# Fitting a minibinder to a PD(D/E)XK endonuclease domain

The site on this target, a PD(D/E)XK endonuclease domain-containing protein from Alphaproteobacteria, mixed exposed nonpolar side chains with arginine-rich loops. A binder had to shield the nonpolar surface from water while leaving the neighbouring charges either paired or solvated.

The target sequence was: MTEERREVSAARSNAGNTHIAGEMFVAAELAKRGYSVSLTMGNAKAVDLFAERNGNAICIQVKAIAHKRNVGWPLPFNKAKIIDKVLYVCVILNEVGEAPTYYVLPPHEVRERGRWYTNRAILDIGRLRGSGFEGAWHLIDAALRQAD

The starting 76-residue minibinder was: QAEFSETTFDFIMEHMPDVDEDDEDEFNAQLEQLAHLGEKDDSPRFKRMQALLDSGDPAKQQEGLDIFDELIEELQ

In silico complex, binder last:
């Protein structure tokens, strides 16, 4: 394996661990906040978690990056693939021993704040700082009220 | 806290090799490379790259992309 191939392989392995860690942190936060939480374990491409309270449920997609220095979270290249009935939780894991940073966004905010290019799309961290979406867990309840 | 200008970021996103939309791991690897490059935003070569990309001159912008490619290759 060349040095270039080893570096690409290691980066892909780290990305898989980053996604799993992000899902587990979000699930734990929701459980602590009193939601019933179900994990899809990768069996549903567009939905990582279900959060339920009082007989209503919302689908959640988790996006995770390892460090604040990363530029942002990958998005589907086409805005139409952002799902209207899914809430997005974007996670920065941060350093070991440091609490993650969470951004909770409705789908229309993901479309609005995303940077959309010819063959890639990204949700830029810089467009979320000071936005009011950091730690915005109240949006889960708002989405549950509208899930009917 | 290294940050690309908006114009430089736009050029880089359109310039970097395409990835399969379904290969999120490869796109994340590209973004990690960008993060490492941004850690060196105080270097003379990084500053020159950004100035060329922000210049509005297509010939200078191509030179800026060539410097970007060199910087990325050196991180490997």
């Amino acid at each position: 394996m060349t040095e270039e191939r080893r570096e690409v392989s290691a980066a892909r392995s780290n990305a898989g661990n980053t996604h799993i860690a992000g899902e587990m942190f979000v699930a734990a936060e929701l459980a602590k906040r009193g939601y019933s939480v179900s994990l899809t374990m990768g069996n549903a491409k567009a939905v990582d978690l279900f959060a339920e309270r009082n007989g209503n449920a919302i689908c959640i997609q988790v996006k995770a990056i390892a460090h604040k220095r990363n530029v942002g979270w990958p998005l589907p290249f086409n805005k139409a693939k952002i799902i209207d009935k899914v809430l997005y939780v974007c996670v920065i894991l941060n350093e070991v021993g440091e609490a993650p940073t969470y951004y909770v966004l409705p789908p229309h905010e993901v479309r609005e704040r995303g940077r959309w290019y010819t063959n890639r799309a990204i949700l830029d961290i810089g467009r979320l700082r000071g936005s009011g979406f950091e730690g915005a867990w109240h949006l889960i309840d708002a989405a549950l009220r509208q899930a009917d | 806290q290294a940050e690309f200008s908006e114009t430089t970021f736009d050029f880089i996103m359109e310039h970097m090799p395409d990835v399969d939309e379904d290969d999120e791991d490869e796109f994340n690897a590209q973004l990690e490379q960008l993060a490492h490059l941004g850690e060196k935003d105080d270097s003379p070569r990084f500053k020159r790259m950004q100035a060329l990309l922000d210049s509005g001159d297509p010939a200078k912008q191509q030179e800026g992309l060539d410097i970007f490619d060199e910087l990325i290759e050196e991180l490997q």

All structures and all gains, losses and ties described here came from computation, not experiment. A script chose the mutations, and each mutant was compared with the template, meaning the best design at that point. Mutations always refer to the binder.

## The second helix and the loop before it

A29E placed an acid in the binder's second helix, where alanine had made no lasting contact with the target. Predicted binding was unchanged. The glutamate found no partner either, probably remaining in water, and the starting design stayed as the template.

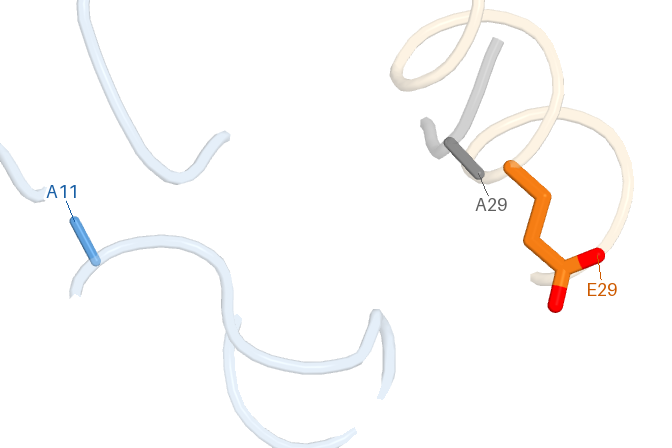
A29E is shown near target A11, with the old side chain in gray, the new one in orange and target residues in blue. Dashes in these pictures mark polar contacts in a single prediction; the text follows the consensus of the predictions, so the two can differ.

D23N removed a charge from the preceding loop, at an aspartate that also lacked a steady partner. This left predicted binding unchanged and was not kept. The asparagine was equally unengaged, suggesting that the charge mattered little in this template.

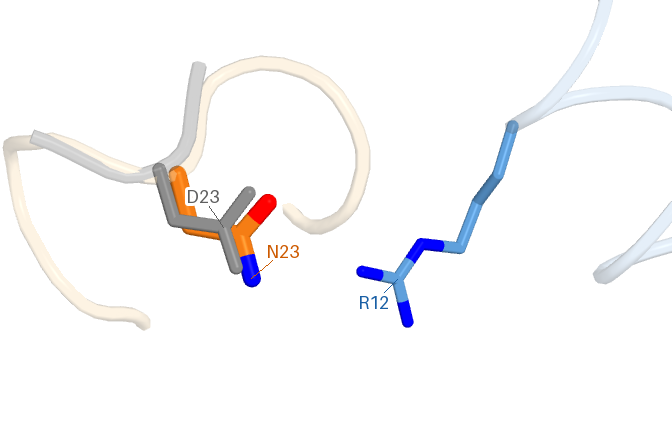
D23N is shown with target R12.

## The helices facing target V71 and Y117

F9I altered the first helix, where the phenylalanine ring lay against target V71, R115, Y117 and I122. Predicted binding improved, and the mutant became the template. Isoleucine retained only V71 and R115, but binder M13 and F27 now reached target I122, and binder V19 met target F77. Some contacts disappeared, including the salt bridge from binder E6 to target R115. The smaller side chain may have let its neighbours settle more closely onto the target.

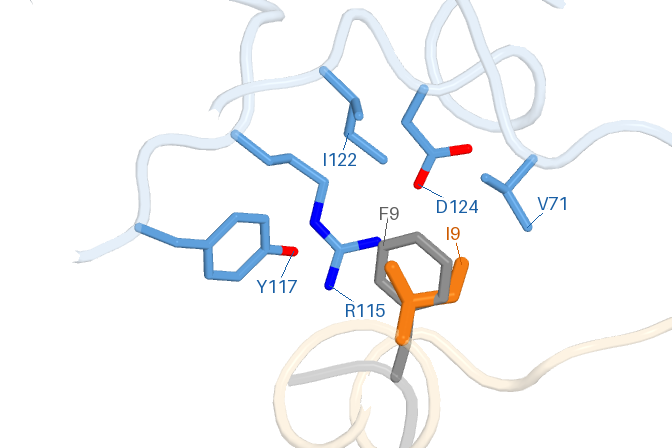
F9I is shown among target V71, R115, Y117, I122 and D124.

A35G removed a second-helix methyl group that had rested on target N70. The result was improved predicted binding, so the mutation was carried forward. Glycine only grazed target H67 and N70, while binder F4 moved against N70 and binder E39 hydrogen-bonded to H67. Binder I9 and M13 lost touch with target R115 and I122, respectively. Glycine usually destabilizes a helix, but here the room it made for the target's loop may have outweighed that cost.

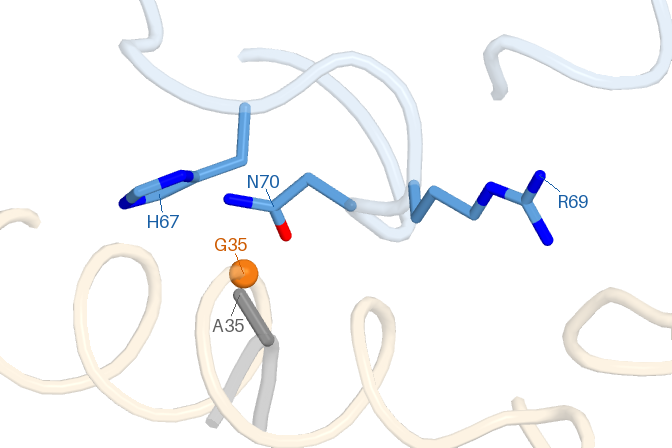
A35G is shown beside target H67, R69 and N70.

M13V+E14Q+Q30E changed both helices. Binder M13 had lain against target Y117 and R120, E14 had touched Y117 and hydrogen-bonded to the side chain and backbone of T118, and Q30 had just brushed R120. Predicted binding was sharply reduced, and the mutant was discarded. Valine kept the methionine's partners and E30 formed a salt bridge with target R120, but Q14 lost the hydrogen bonds to T118. That loss was a plausible cause, as was valine's poor fit to helical geometry, though no single mutation could be blamed.

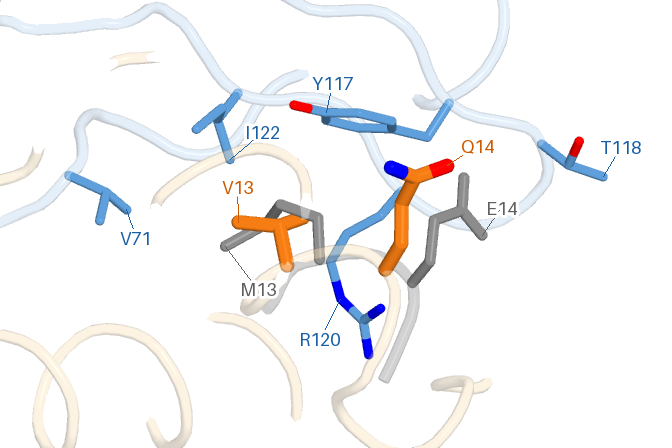
The M13V and E14Q mutations are shown with target V71, Y117, T118, R120 and I122.

L31Y enlarged a second-helix leucine that touched target P74 and made a backbone hydrogen bond to target N70. Predicted binding was reduced, so leucine stayed. Tyrosine preserved both interactions and added target V71 and I122, but binder F27 came away from target R120 and A121, and binder V19 from target F77. The ring seemed to gain its contacts at its neighbours' expense.

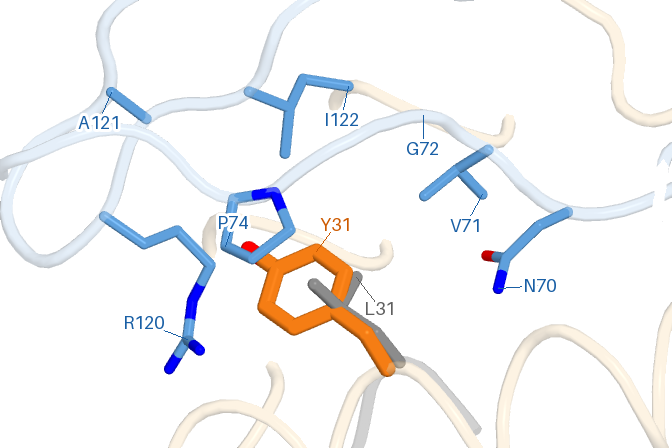
L31Y is shown with target N70, V71, G72, P74, R120, A121 and I122.

I9F restored the original ring, now alongside G35, in place of an isoleucine that touched target V71. The reversal reduced predicted binding and was dropped. Phenylalanine regained target R115, Y117 and I122, but the binder shifted, and its F4 lost target N70 and V71. Both comparisons thus favored isoleucine, probably because the ring's bulk interfered with the overall fit.

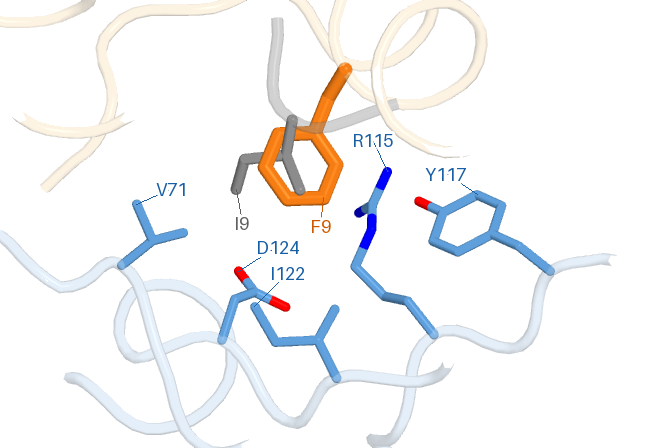
I9F is shown among target V71, R115, Y117, I122 and D124.

## The polar rim and the target's helix

D18P replaced a loop aspartate that hydrogen-bonded to target N119 and formed a salt bridge with target R120. Predicted binding came out unchanged, and the template stood. Proline still leaned on N119 but made neither polar interaction. Exposed ion pairs often yield little because water competes for both partners, and a stiffer loop may also have offset the loss.

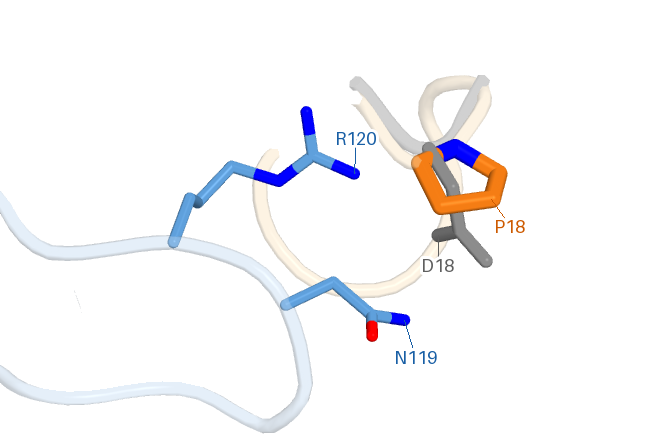
D18P is shown with target N119 and R120.

E32Q neutralized a second-helix glutamate that lay only loosely against target T18, A66 and H67. Predicted binding was reduced, and the mutation was not retained. Glutamine made contact with target N14, which did not explain the decline. Because the two side chains are nearly the same size, the negative charge may have mattered, perhaps through longer-range attraction to the target's basic residues.

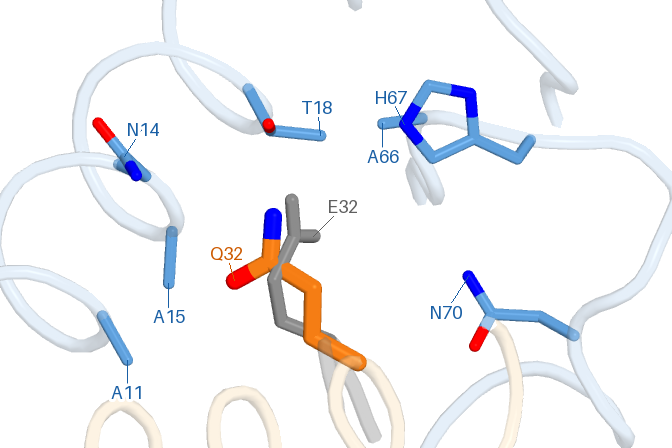
E32Q is shown with target A11, N14, A15, T18, A66, H67 and N70.

N28Q lengthened a second-helix amide that had only skimmed target A15 and P74. With predicted binding unchanged, the template was kept. The extra methylene let glutamine rest on A15 and hydrogen-bond to the backbone of target A64. Meanwhile, binder E39 moved its hydrogen bond from target H67 to R69, and binder D41 lost its salt bridge with R69, so gains and losses may have cancelled.

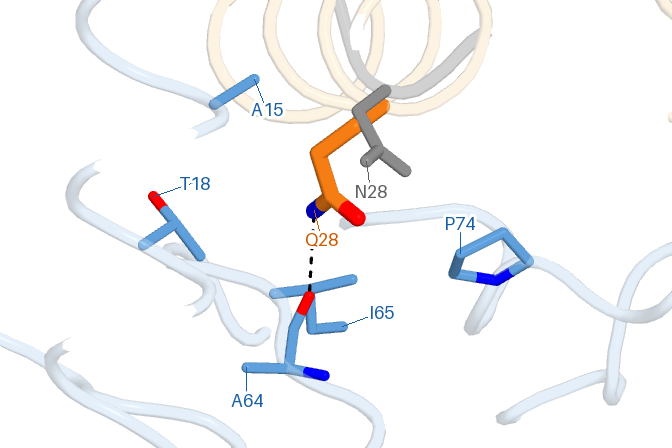
N28Q is shown with target A15, T18, A64, I65 and P74.

E3D shortened an acid near the binder's N terminus that paired with target R129. Predicted binding was again unchanged, and E3 remained. Aspartate formed the same salt bridge, suggesting that this loop could accommodate either length.

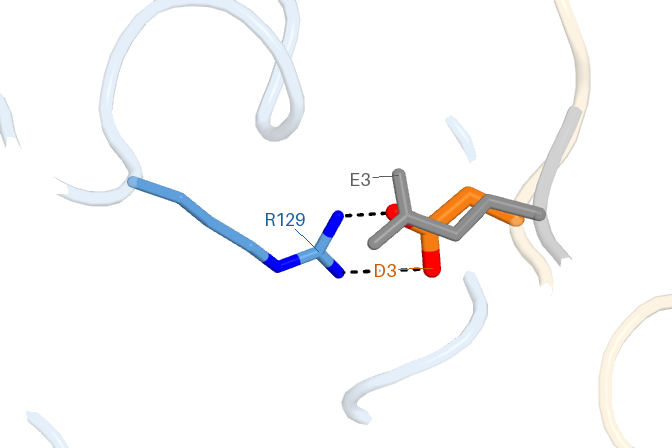
E3D is shown with target R129.

E32W put a large aromatic group in place of the glutamate that skirted target T18, A66 and H67. The mutant showed reduced predicted binding and was set aside. Tryptophan reached target A11, and some contacts formed elsewhere, but binder F4 lost target N70 and binder E39 lost its hydrogen bond to target H67. As with glutamine, the missing charge was a possible cause, here perhaps compounded by bulk.

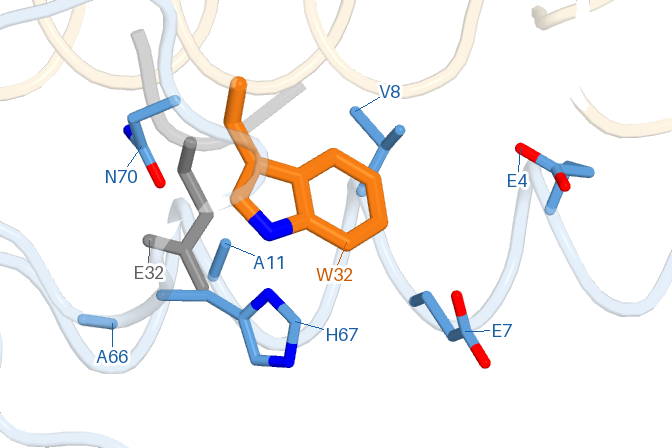
E32W is shown with target E4, E7, V8, A11, A66, H67 and N70.

E6A+N28Q+E32D combined a first-helix mutation with two in the second helix. Binder E6 had contacted target R115 and paired with R127, but also sat near the like-charged target D124. Binder N28 had lightly touched target A15 and P74, and E32 had done the same with T18, A66 and H67. Together they improved predicted binding, and this mutant became the template.

Binder A6 merely grazed target R115, Q28 again engaged target A15 and the A64 backbone, and D32 lay loosely by target N14, A15, T18 and N70. Binder F27 also gained target I122, and binder H36 met target H67. Relief of repulsion from D124, or a more compact acid at position 32, could have helped. N28Q alone had been neutral and the other two were never tested singly, so the credit belonged to the combination.

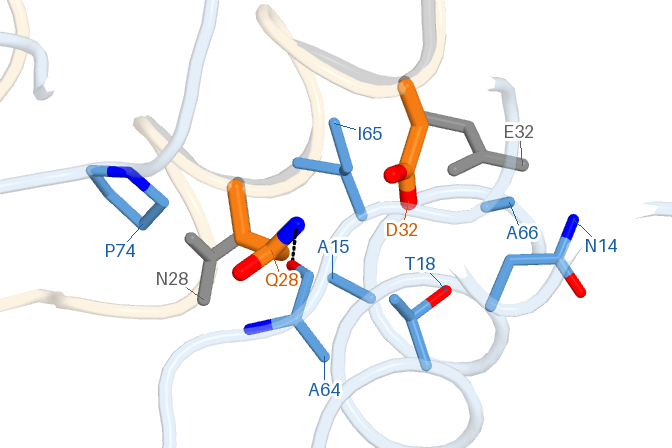
The E32D and N28Q mutations are shown with target N14, A15, T18, A64, I65, A66 and P74.

## Around the target's H67 and R120 loops

E39P replaced a glutamate that lay against target H67, toward the end of the second helix. A large reduction in predicted binding followed, and the template was retained. Proline made no steady target contact. Although other contacts formed, binder F4, I9 and F27 lost target N70, V71 and I122, respectively. Proline lacks the backbone NH that a helix uses for hydrogen bonding, so a local distortion may have spread across the interface.

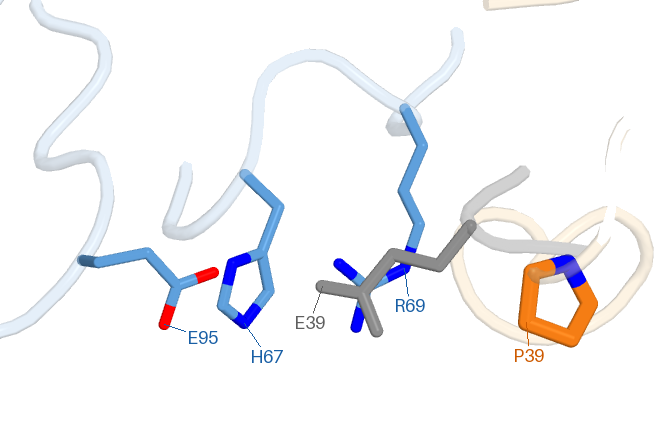
E39P is shown with target H67, R69 and E95.

D32R reversed the charge of the aspartate lying loosely by target N14, A15, T18 and N70. Predicted binding was greatly reduced, and D32 stayed. The complex could not be modelled reliably, so no new contacts could be assigned. Still, the result fitted an inferred preference for negative charge, since every non-acidic replacement here had fared worse.

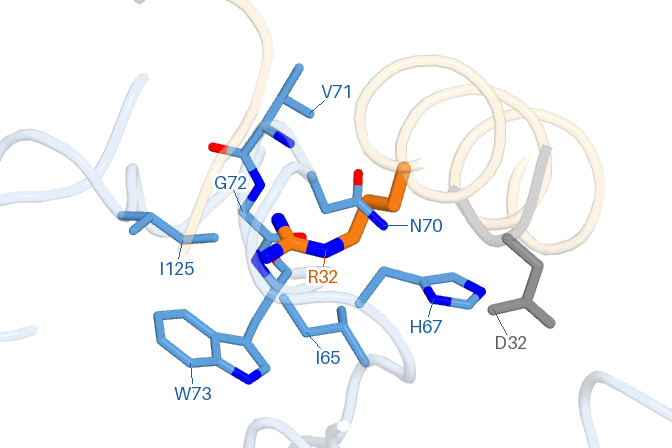
D32R is shown laid onto the template's pose, with target I65, H67, N70, V71, G72, W73 and I125.

M16L changed a loop methionine whose backbone hydrogen-bonded to target R120. It reduced predicted binding and was not adopted. Leucine kept that bond, so the contacts offered no explanation. The branched side chain may have fitted less well within the binder itself.

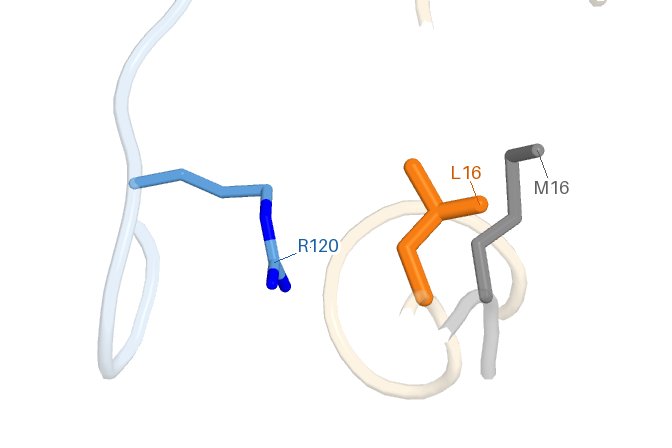
M16L is shown with target R120.

L31Y was then tested on the newer template, where leucine still touched target P74 and bonded through its backbone to target N70. This time predicted binding was severely reduced, and leucine was kept. Tyrosine again added target V71 and I122, while binder F27 lost target R120 and A121 and binder V19 lost target F77. The same exchange in two backgrounds strengthened the case for crowding.

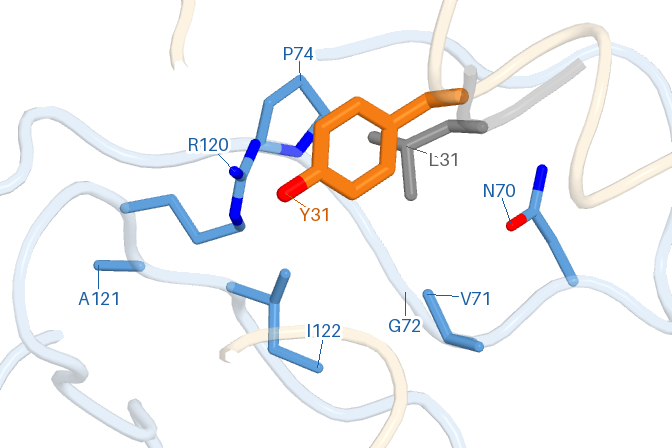
L31Y is shown in the newer template with target N70, V71, G72, P74, R120, A121 and I122.

## The whole interface

The best design carried E6A+F9I+N28Q+E32D+A35G. Its predicted binding was greatly improved over the start, and its interface was modelled with confidence.

Its sequence was: QAEFSATTIDFIMEHMPDVDEDDEDEFQAQLDQLGHLGEKDDSPRFKRMQALLDSGDPAKQQEGLDIFDELIEELQ

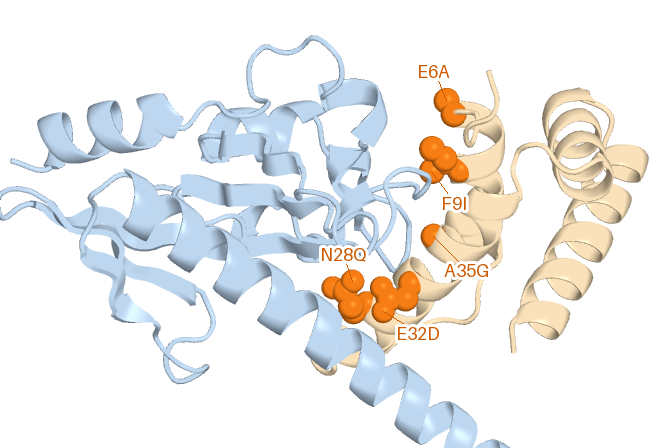
The final complex is shown with the target in pale blue, the binder in pale orange and the side chains that differ from the start as orange spheres.

The predictions favored a nonpolar centre of closely matched sizes. Binder F27 covered target P74, F77, R120, A121 and I122, with L31 on P74, V19 on F77, and F4, I9 and L34 around V71. Positions 9 and 31 preferred aliphatic side chains to the rings tried, and glycine suited position 35 beside the target's N70 loop.

Around that centre, binder D10 paired with target R115, M13 lay on Y117, E14 hydrogen-bonded to T118, and the backbone of positions 13, 16 and 17 held R120. Most of these were not tested individually. The predictions also favored an acid at position 32 and methionine over leucine at 16, with A6, Q28 and D32 supported as a set.

The changes to avoid were tyrosine at 31, phenylalanine at 9, a neutral or positive residue at 32, proline at 39, and the M13V+E14Q+Q30E combination. Above all, predicted binding favored side chains that left room for their neighbours, even when a larger one touched more of the target.